Side-chain requirements of a minibinder against a bacterial cytochrome c

The target is a cytochrome c from a Candidatus Rokubacteria bacterium. The site is mostly loops, with some helical residues, and an 89-residue minibinder meets it with its first two helices. All structures are computed, and each effect on binding is a prediction from the modelled interface, not a measurement.

Target sequence: MGIWLGLAASASAQGVGDGLDDGRKVFFAQGCYGCHRLGVAGTPIAHDLSHVGRKYSEADLARWLRDPVMQKPTAHMPRLALTEQEIRALAKYLASLR

Starting binder sequence: QSLEELIFLRNPRHGLKMARLKFQELRRKGTPESIRSQIKFVRKHIRYIRKNAKGFKGQNRRAARKIVRKFKKVERKLKRLLRKRLRQQ

A model of the two together, with the target as the first chain:
Amino acid sequence: MGIWLGLAASASAQGVGDGLDDGRKVFFAQGCYGCHRLGVAGTPIAHDLSHVGRKYSEADLARWLRDPVMQKPTAHMPRLALTEQEIRALAKYLASLR
Amino acid sequence: QSLEELIFLRNPRHGLKMARLKFQELRRKGTPESIRSQIKFVRKHIRYIRKNAKGFKGQNRRAARKIVRKFKKVERKLKRLLRKRLRQQ
């Protein structure tokens, strides 16, 4: 029996992710559901995000997240206090919603 | 029932947080057009909450009404900001 059972189990679980966990965590932590629909959940006040990756690239989504008003002067979405890493992770997650 | 109401209430609480952040942004750099647009957006939140909290009772009804009052406060602040910006033109 391997001495590394705890570490091996952690590594096994980590190795099967879809690479979207960081973006998914940012999505929920920021409360995007408060204004956006995602599938059957959320709030249909702003754009529906269920298939947003069909229309916008990851780069497009990152650009929007950095400064929505620069993209649309009347944007209702505030500039979120996110790091570049968080923006990229969130944009990658949103781009995956096809 | 009561659990579904509690789950629903998370959404407008997050929406209120975002509306407050947007108000601060508009206070610094808002144009009359963007402020008018945001007033309409805040009104959409109020209508949505009222529609979805129809029939709530007890603590959850009070919580929904409290959230609506807070959104209405944001709306009043936006209206005052709009009047200020129009005077500055």

Each candidate is made from, and compared with, the working design, the best so far. Mutations are always in the binder.

Candidate 1. Tyrosine in place of Gln38 and phenylalanine in place of His45 make no appreciable difference to predicted binding. Tyr38 rests on target His76 as glutamine does, while Phe45 keeps target Ile45 and also reaches Thr43. The aromatic rings appear tolerated, but neither is carried forward.

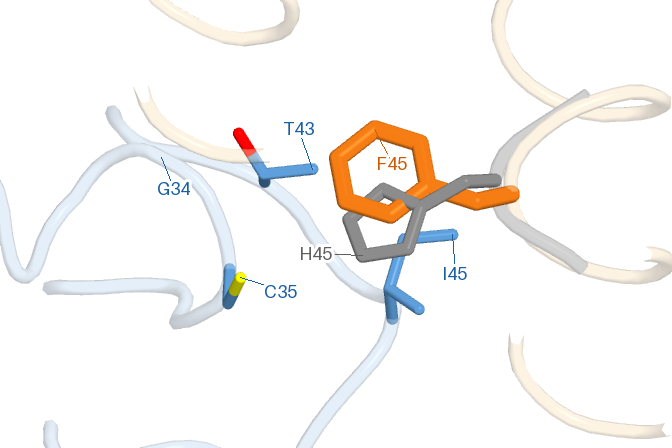
Phenylalanine in place of His45 near target Thr43 and Ile45, with the old side chain gray, the new one orange and target residues blue. These views use one predicted model apiece and draw its polar contacts as dashes; the description keeps to bonds found in a majority of the models.

Candidate 2. Asparagine in place of His14, with glutamine in place of Glu25, appears beneficial to predicted binding. Asn14 preserves the contact with target Gly31. Gln25 keeps the hydrogen bond to the target's Arg79 backbone and adds packing against Pro78 and Arg79. A neutral amide may settle more readily there, although either mutation could be responsible. This becomes the working design.

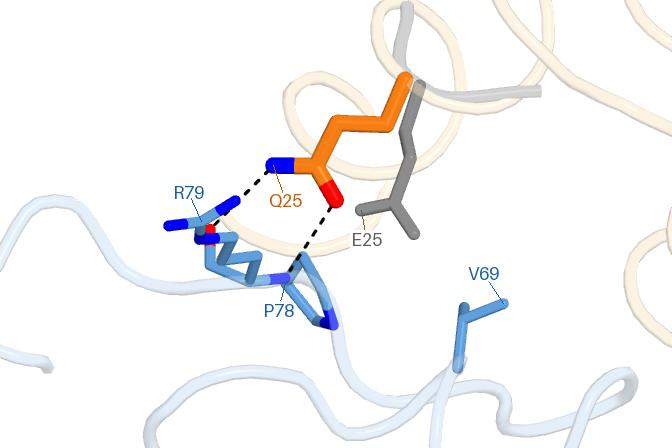
Glutamine in place of Glu25, with target Val69, Pro78 and Arg79.

Candidate 3. With glutamate in place of Phe41 and arginine in place of His45, the binder is predicted to bind far more weakly than the working design. Phe41 spans target Cys35, Ile45, Ala46 and His76, whereas Glu41 reaches only His76, forming a hydrogen bond. Arg45 lies against target Cys35 and Ile45. Placing charges on this largely nonpolar patch is probably costly.

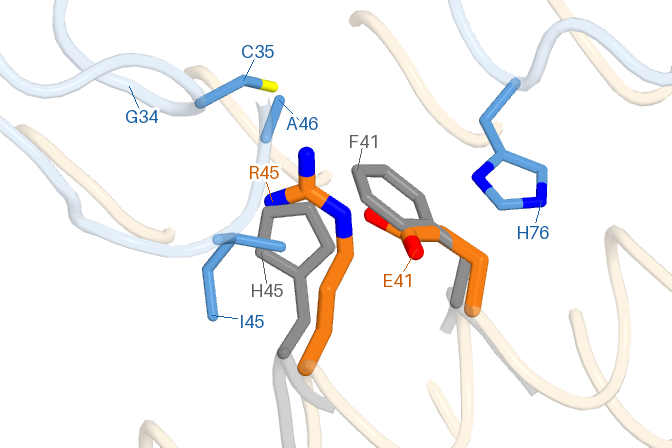
Glutamate and arginine in place of Phe41 and His45, with target Cys35, Ile45, Ala46 and His76.

Candidate 4. As a result of threonine in place of Phe41 and tyrosine in place of His45, much predicted affinity is lost. Short Thr41 touches only target His76, and binder Ser37 gives up its hydrogen bonds to that residue. Tyr45 gains a hydrogen bond to the target's Gly34 backbone, which apparently cannot offset the missing phenyl ring.

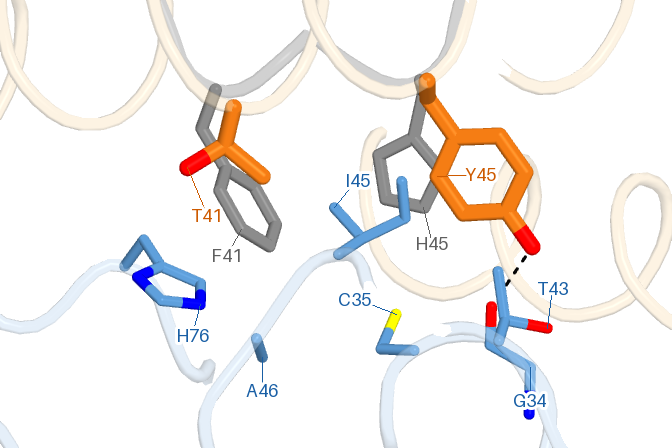
Threonine and tyrosine in place of Phe41 and His45, with target Gly34, Ile45, Ala46 and His76.

Candidate 5. For tyrosine in place of Met18 and glutamine in place of Phe41, the computed change in binding is a decrease. Tyr18 retains target Pro78 and Leu80 and adds hydrogen bonds to Gln30. Gln41 hydrogen-bonds to target His76 and keeps Ile45, but loses Cys35 and Ala46. The poorer nonpolar cover may outweigh the new polar contacts.

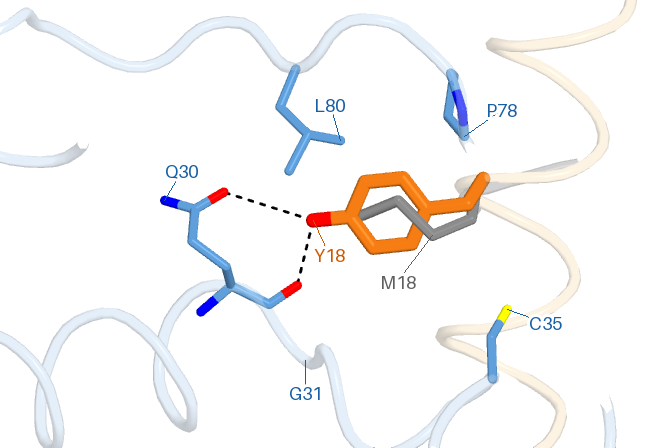
Tyrosine in place of Met18, with target Gln30, Pro78 and Leu80.

Candidate 6. Phenylalanine in place of Asn14 and arginine in place of Phe41 make predicted binding much worse. Position 14 still touches only target Gly31. Arg41 reaches target Ile45, Ala46 and His76, so reach alone seems insufficient: a flexible, charged side chain is probably a poor substitute for a flat hydrophobic ring.

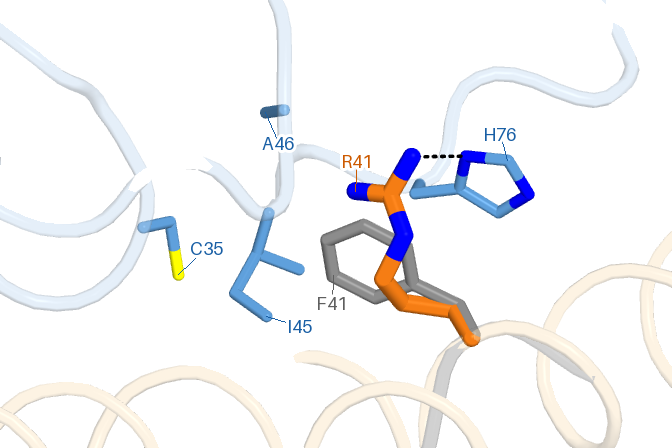
Arginine in place of Phe41, with target Cys35, Ile45, Ala46 and His76.

Candidate 7. Arginine in place of Lys22, with isoleucine in place of Gln25, appears strongly detrimental to predicted binding. Lys22 hydrogen-bonds to the target's Ala75 backbone and lies along His76 and Pro78. Arg22 keeps that bond but shifts from Pro78 toward Val69 and Pro73. Ile25, whose side chain cannot hydrogen-bond, loses target Arg79. Both changes plausibly loosen the hold on this loop.

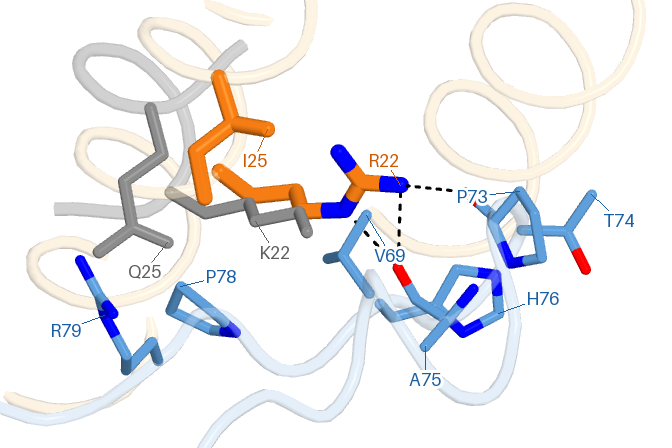
Arginine and isoleucine in place of Lys22 and Gln25, with target Val69, Pro73, Ala75, Pro78 and Arg79.

Candidate 8. With isoleucine in place of Leu21 and glutamate in place of Lys22, the binder is expected to bind more weakly. Ile21 still meets target Pro78, but Glu22 loses His76 and the Ala75 hydrogen bond, and binder Met18 slips off Pro78. Unlike lysine, a carboxylate cannot donate to a backbone carbonyl, which may explain part of the decline.

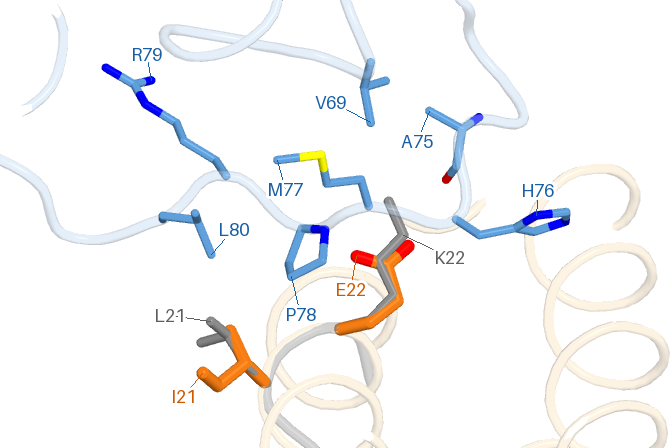
Isoleucine and glutamate in place of Leu21 and Lys22, with target Ala75, His76 and Pro78.

Candidate 9. As a result of glutamate in place of Leu21 and arginine in place of Lys22, predicted affinity falls. Both keep their predecessors' partners, although binder Gln25 stops packing against target Arg79. The contacts explain little, but a charge at position 21 may suit the nonpolar ring of target Pro78 less well than leucine.

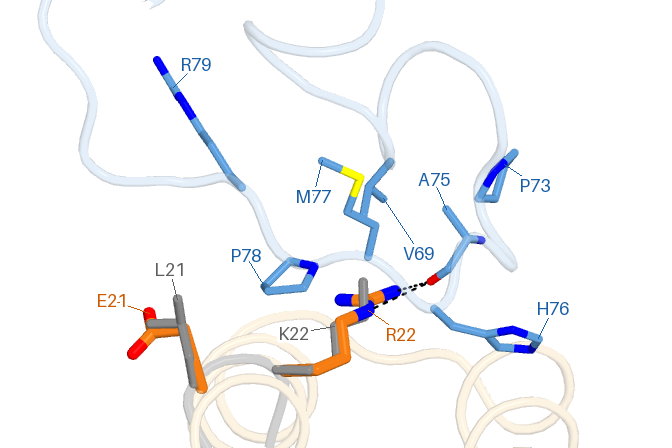
Glutamate and arginine in place of Leu21 and Lys22, with target Ala75, His76 and Pro78.

Candidate 10. For arginine in place of Lys22 and phenylalanine in place of Gln25, the computed change in binding is a large decrease. Arg22 holds target Ala75 and His76 but leaves Pro78. Phe25 abandons target Pro78 and Arg79 for Val69. Hydrophobic bulk at position 25 again seems no substitute for a backbone hydrogen bond.

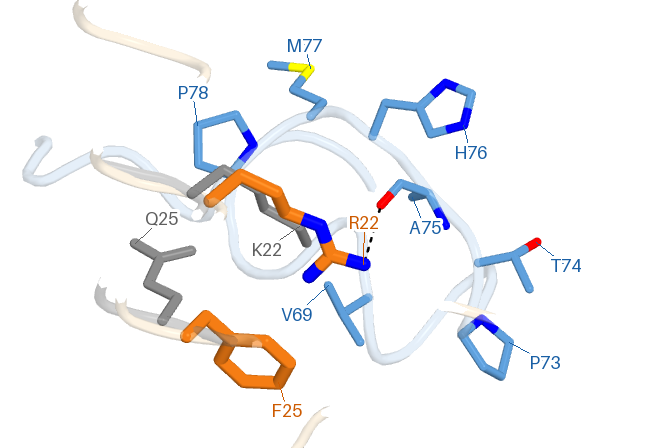
Arginine and phenylalanine in place of Lys22 and Gln25, with target Val69, Ala75, His76 and Pro78.

Candidate 11. Glycine in place of Asn11 and histidine in place of Gln38 make the binder worse in predicted binding. Asn11 packs against target Tyr33 and Gly42 and hydrogen-bonds to the Gly42 backbone, whereas glycine only grazes the surface. His38 likewise just brushes target His76. Binder Asn14 picks up target Tyr33, apparently without compensating.

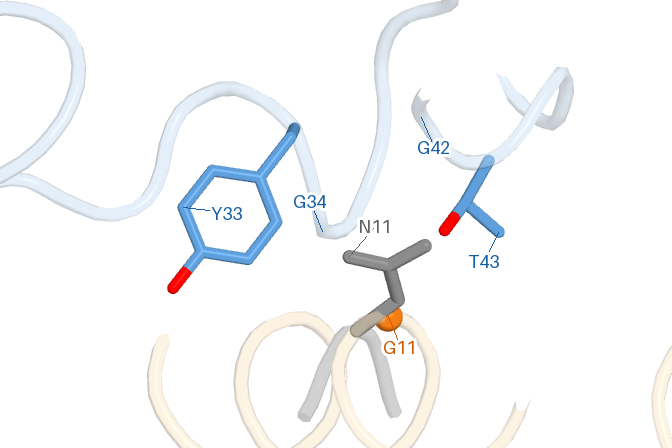
Glycine in place of Asn11, with target Tyr33, Gly34, Gly42 and Thr43.

Candidate 12. Leucine in place of both Asn11 and Lys22 appears highly detrimental to modelled binding. Each leucine preserves the packing, but the hydrogen bonds to the target backbone at Gly42 and Ala75 disappear. Leaving those backbone groups covered without a polar partner is a likely cost.

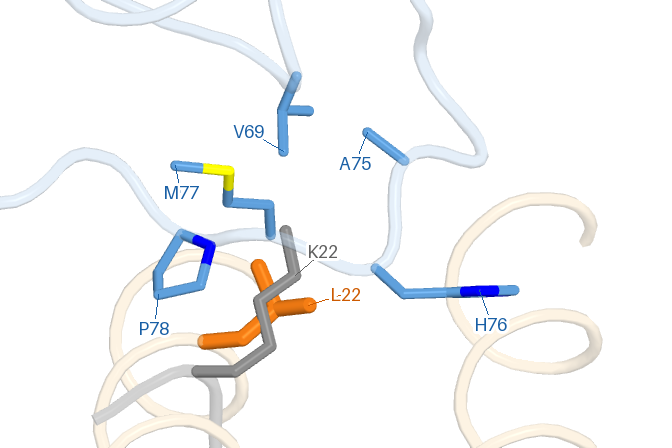
Leucine in place of Lys22, with target Ala75, His76 and Pro78.

Candidate 13. With glutamine in place of Pro12 and arginine in place of Lys70, the binder is predicted to bind more strongly. Pro12 has no stable target contact, while Gln12 hydrogen-bonds to target Thr43. Binder Arg10 also gains target Phe28, and Phe41 releases Cys35. Position 70, in the third helix, stays out of contact, so Gln12 is the likelier contributor, though it is not tested alone. Both mutations enter the working design.

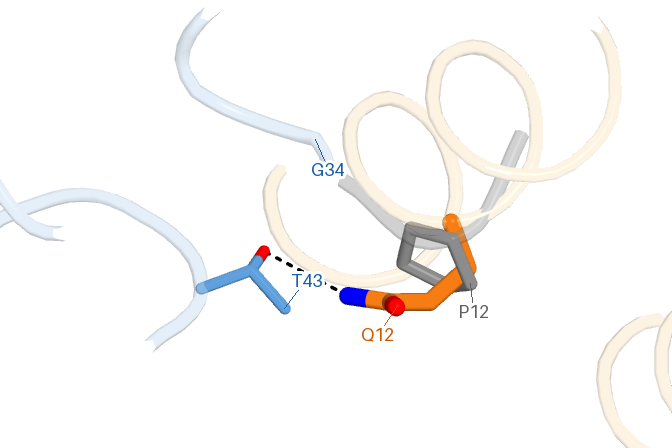
Glutamine in place of Pro12, with target Gly34 and Thr43.

Candidate 14. As a result of tyrosine in place of Gly15 and arginine in place of Lys22, predicted affinity drops sharply. Arg22 reproduces the lysine's contacts. Tyr15 presses on target Gly34 and Cys35, which glycine only skims, and binder Gln12 loses its bond to target Thr43. The ring may crowd the first helix against the target.

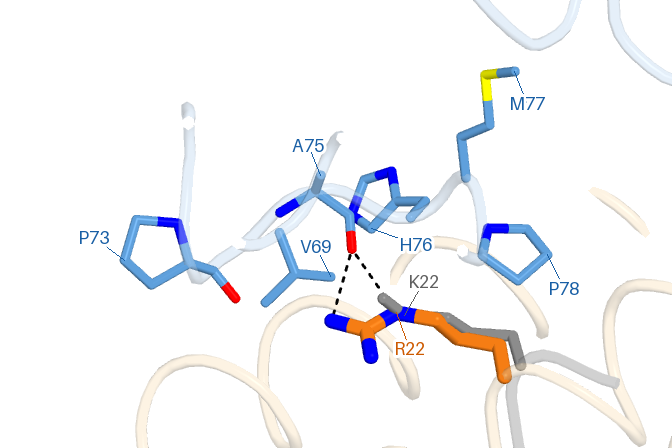
Arginine in place of Lys22, with target Ala75, His76 and Pro78.

Candidate 15. For serine in place of Gly15 and leucine in place of Lys22, the computed change in binding is a decrease. Leu22 again lacks the bond to target Ala75. Ser15 touches target Gly34, and the bond from binder Gln12 to target Thr43 again disappears, suggesting little room for even a small side chain.

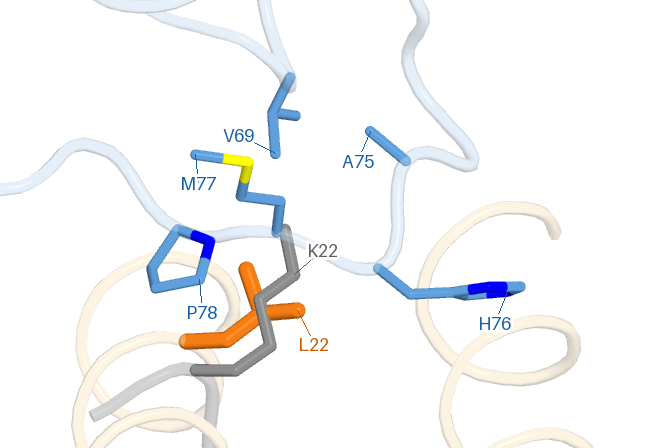
Leucine in place of Lys22, with target Ala75, His76 and Pro78.

Candidate 16. Valine in place of Arg10 and aspartate in place of Asn11 leave predicted binding about the same. Val10 loses target Phe28, implying that this contact contributes little, while Asp11, shaped like asparagine, stays against target Tyr33. Neither mutation is kept.

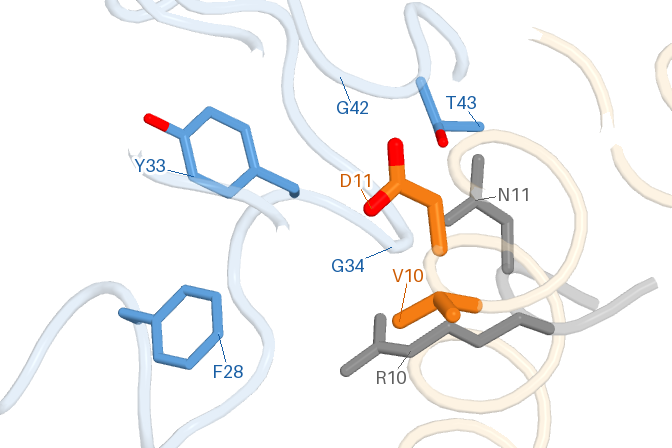
Valine and aspartate in place of Arg10 and Asn11, with target Phe28 and Tyr33.

Candidate 17. Serine in place of Gln25, with aspartate in place of Lys44, appears detrimental to predicted binding. Neither shorter side chain keeps a lasting contact, so the packing and backbone hydrogen bonds at target Arg79 and Ile45 are lost. Length probably matters as well as polarity.

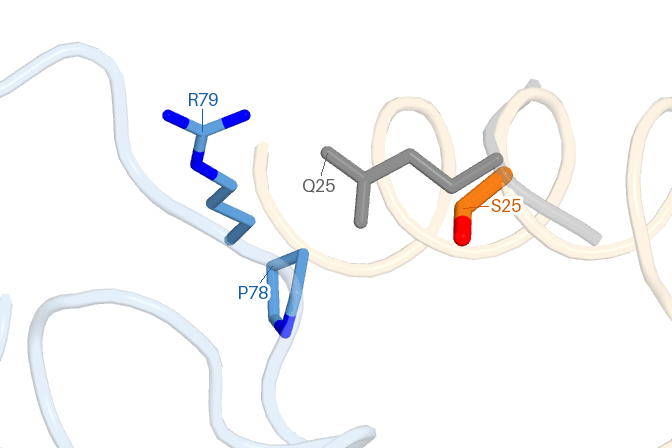
Serine in place of Gln25, with target Pro78 and Arg79.

The best design is candidate 13, carrying Gln12, Asn14, Gln25 and Arg70. It is predicted to bind far better than the starting design, and its interface is modelled with confidence.

Final binder sequence: QSLEELIFLRNQRNGLKMARLKFQQLRRKGTPESIRSQIKFVRKHIRYIRKNAKGFKGQNRRAARKIVRRFKKVERKLKRLLRKRLRQQ

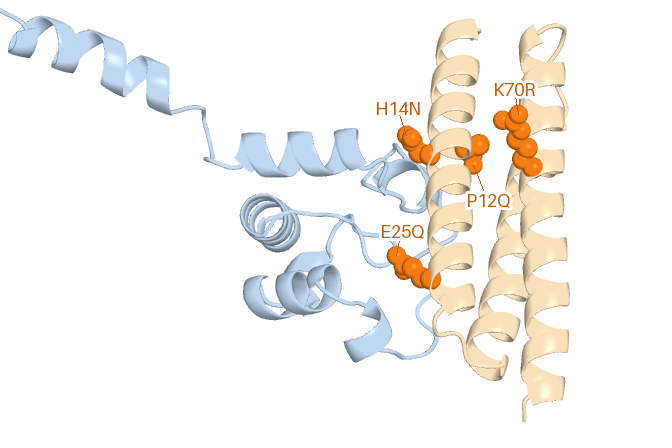
The final complex, with the target pale blue, the binder pale orange and side chains that differ from the start as orange spheres.

Because mutations come in pairs, single-position preferences are inferred. The predictions favor nonpolar cover on two target patches. Binder Phe41 lies over target Ile45, Ala46 and His76, with His45 and Tyr48 also meeting Ile45. Binder Met18 and Leu21 cover target Pro78.

Around these patches, the predictions favor long hydrogen-bond donors that reach the target backbone: Lys22 to Ala75, Gln25 to Arg79 and Lys44 to Ile45. Binder Ser37 bonds to target His76 and Gln12 to target Thr43. Position 15 seems best left as glycine, while position 11 accepts asparagine or aspartate against target Tyr33.

The changes to avoid are polar or charged residues at 41, hydrophobic or short ones at 25, and replacement of Lys22, since every candidate that alters it, even to arginine, is predicted to bind more weakly.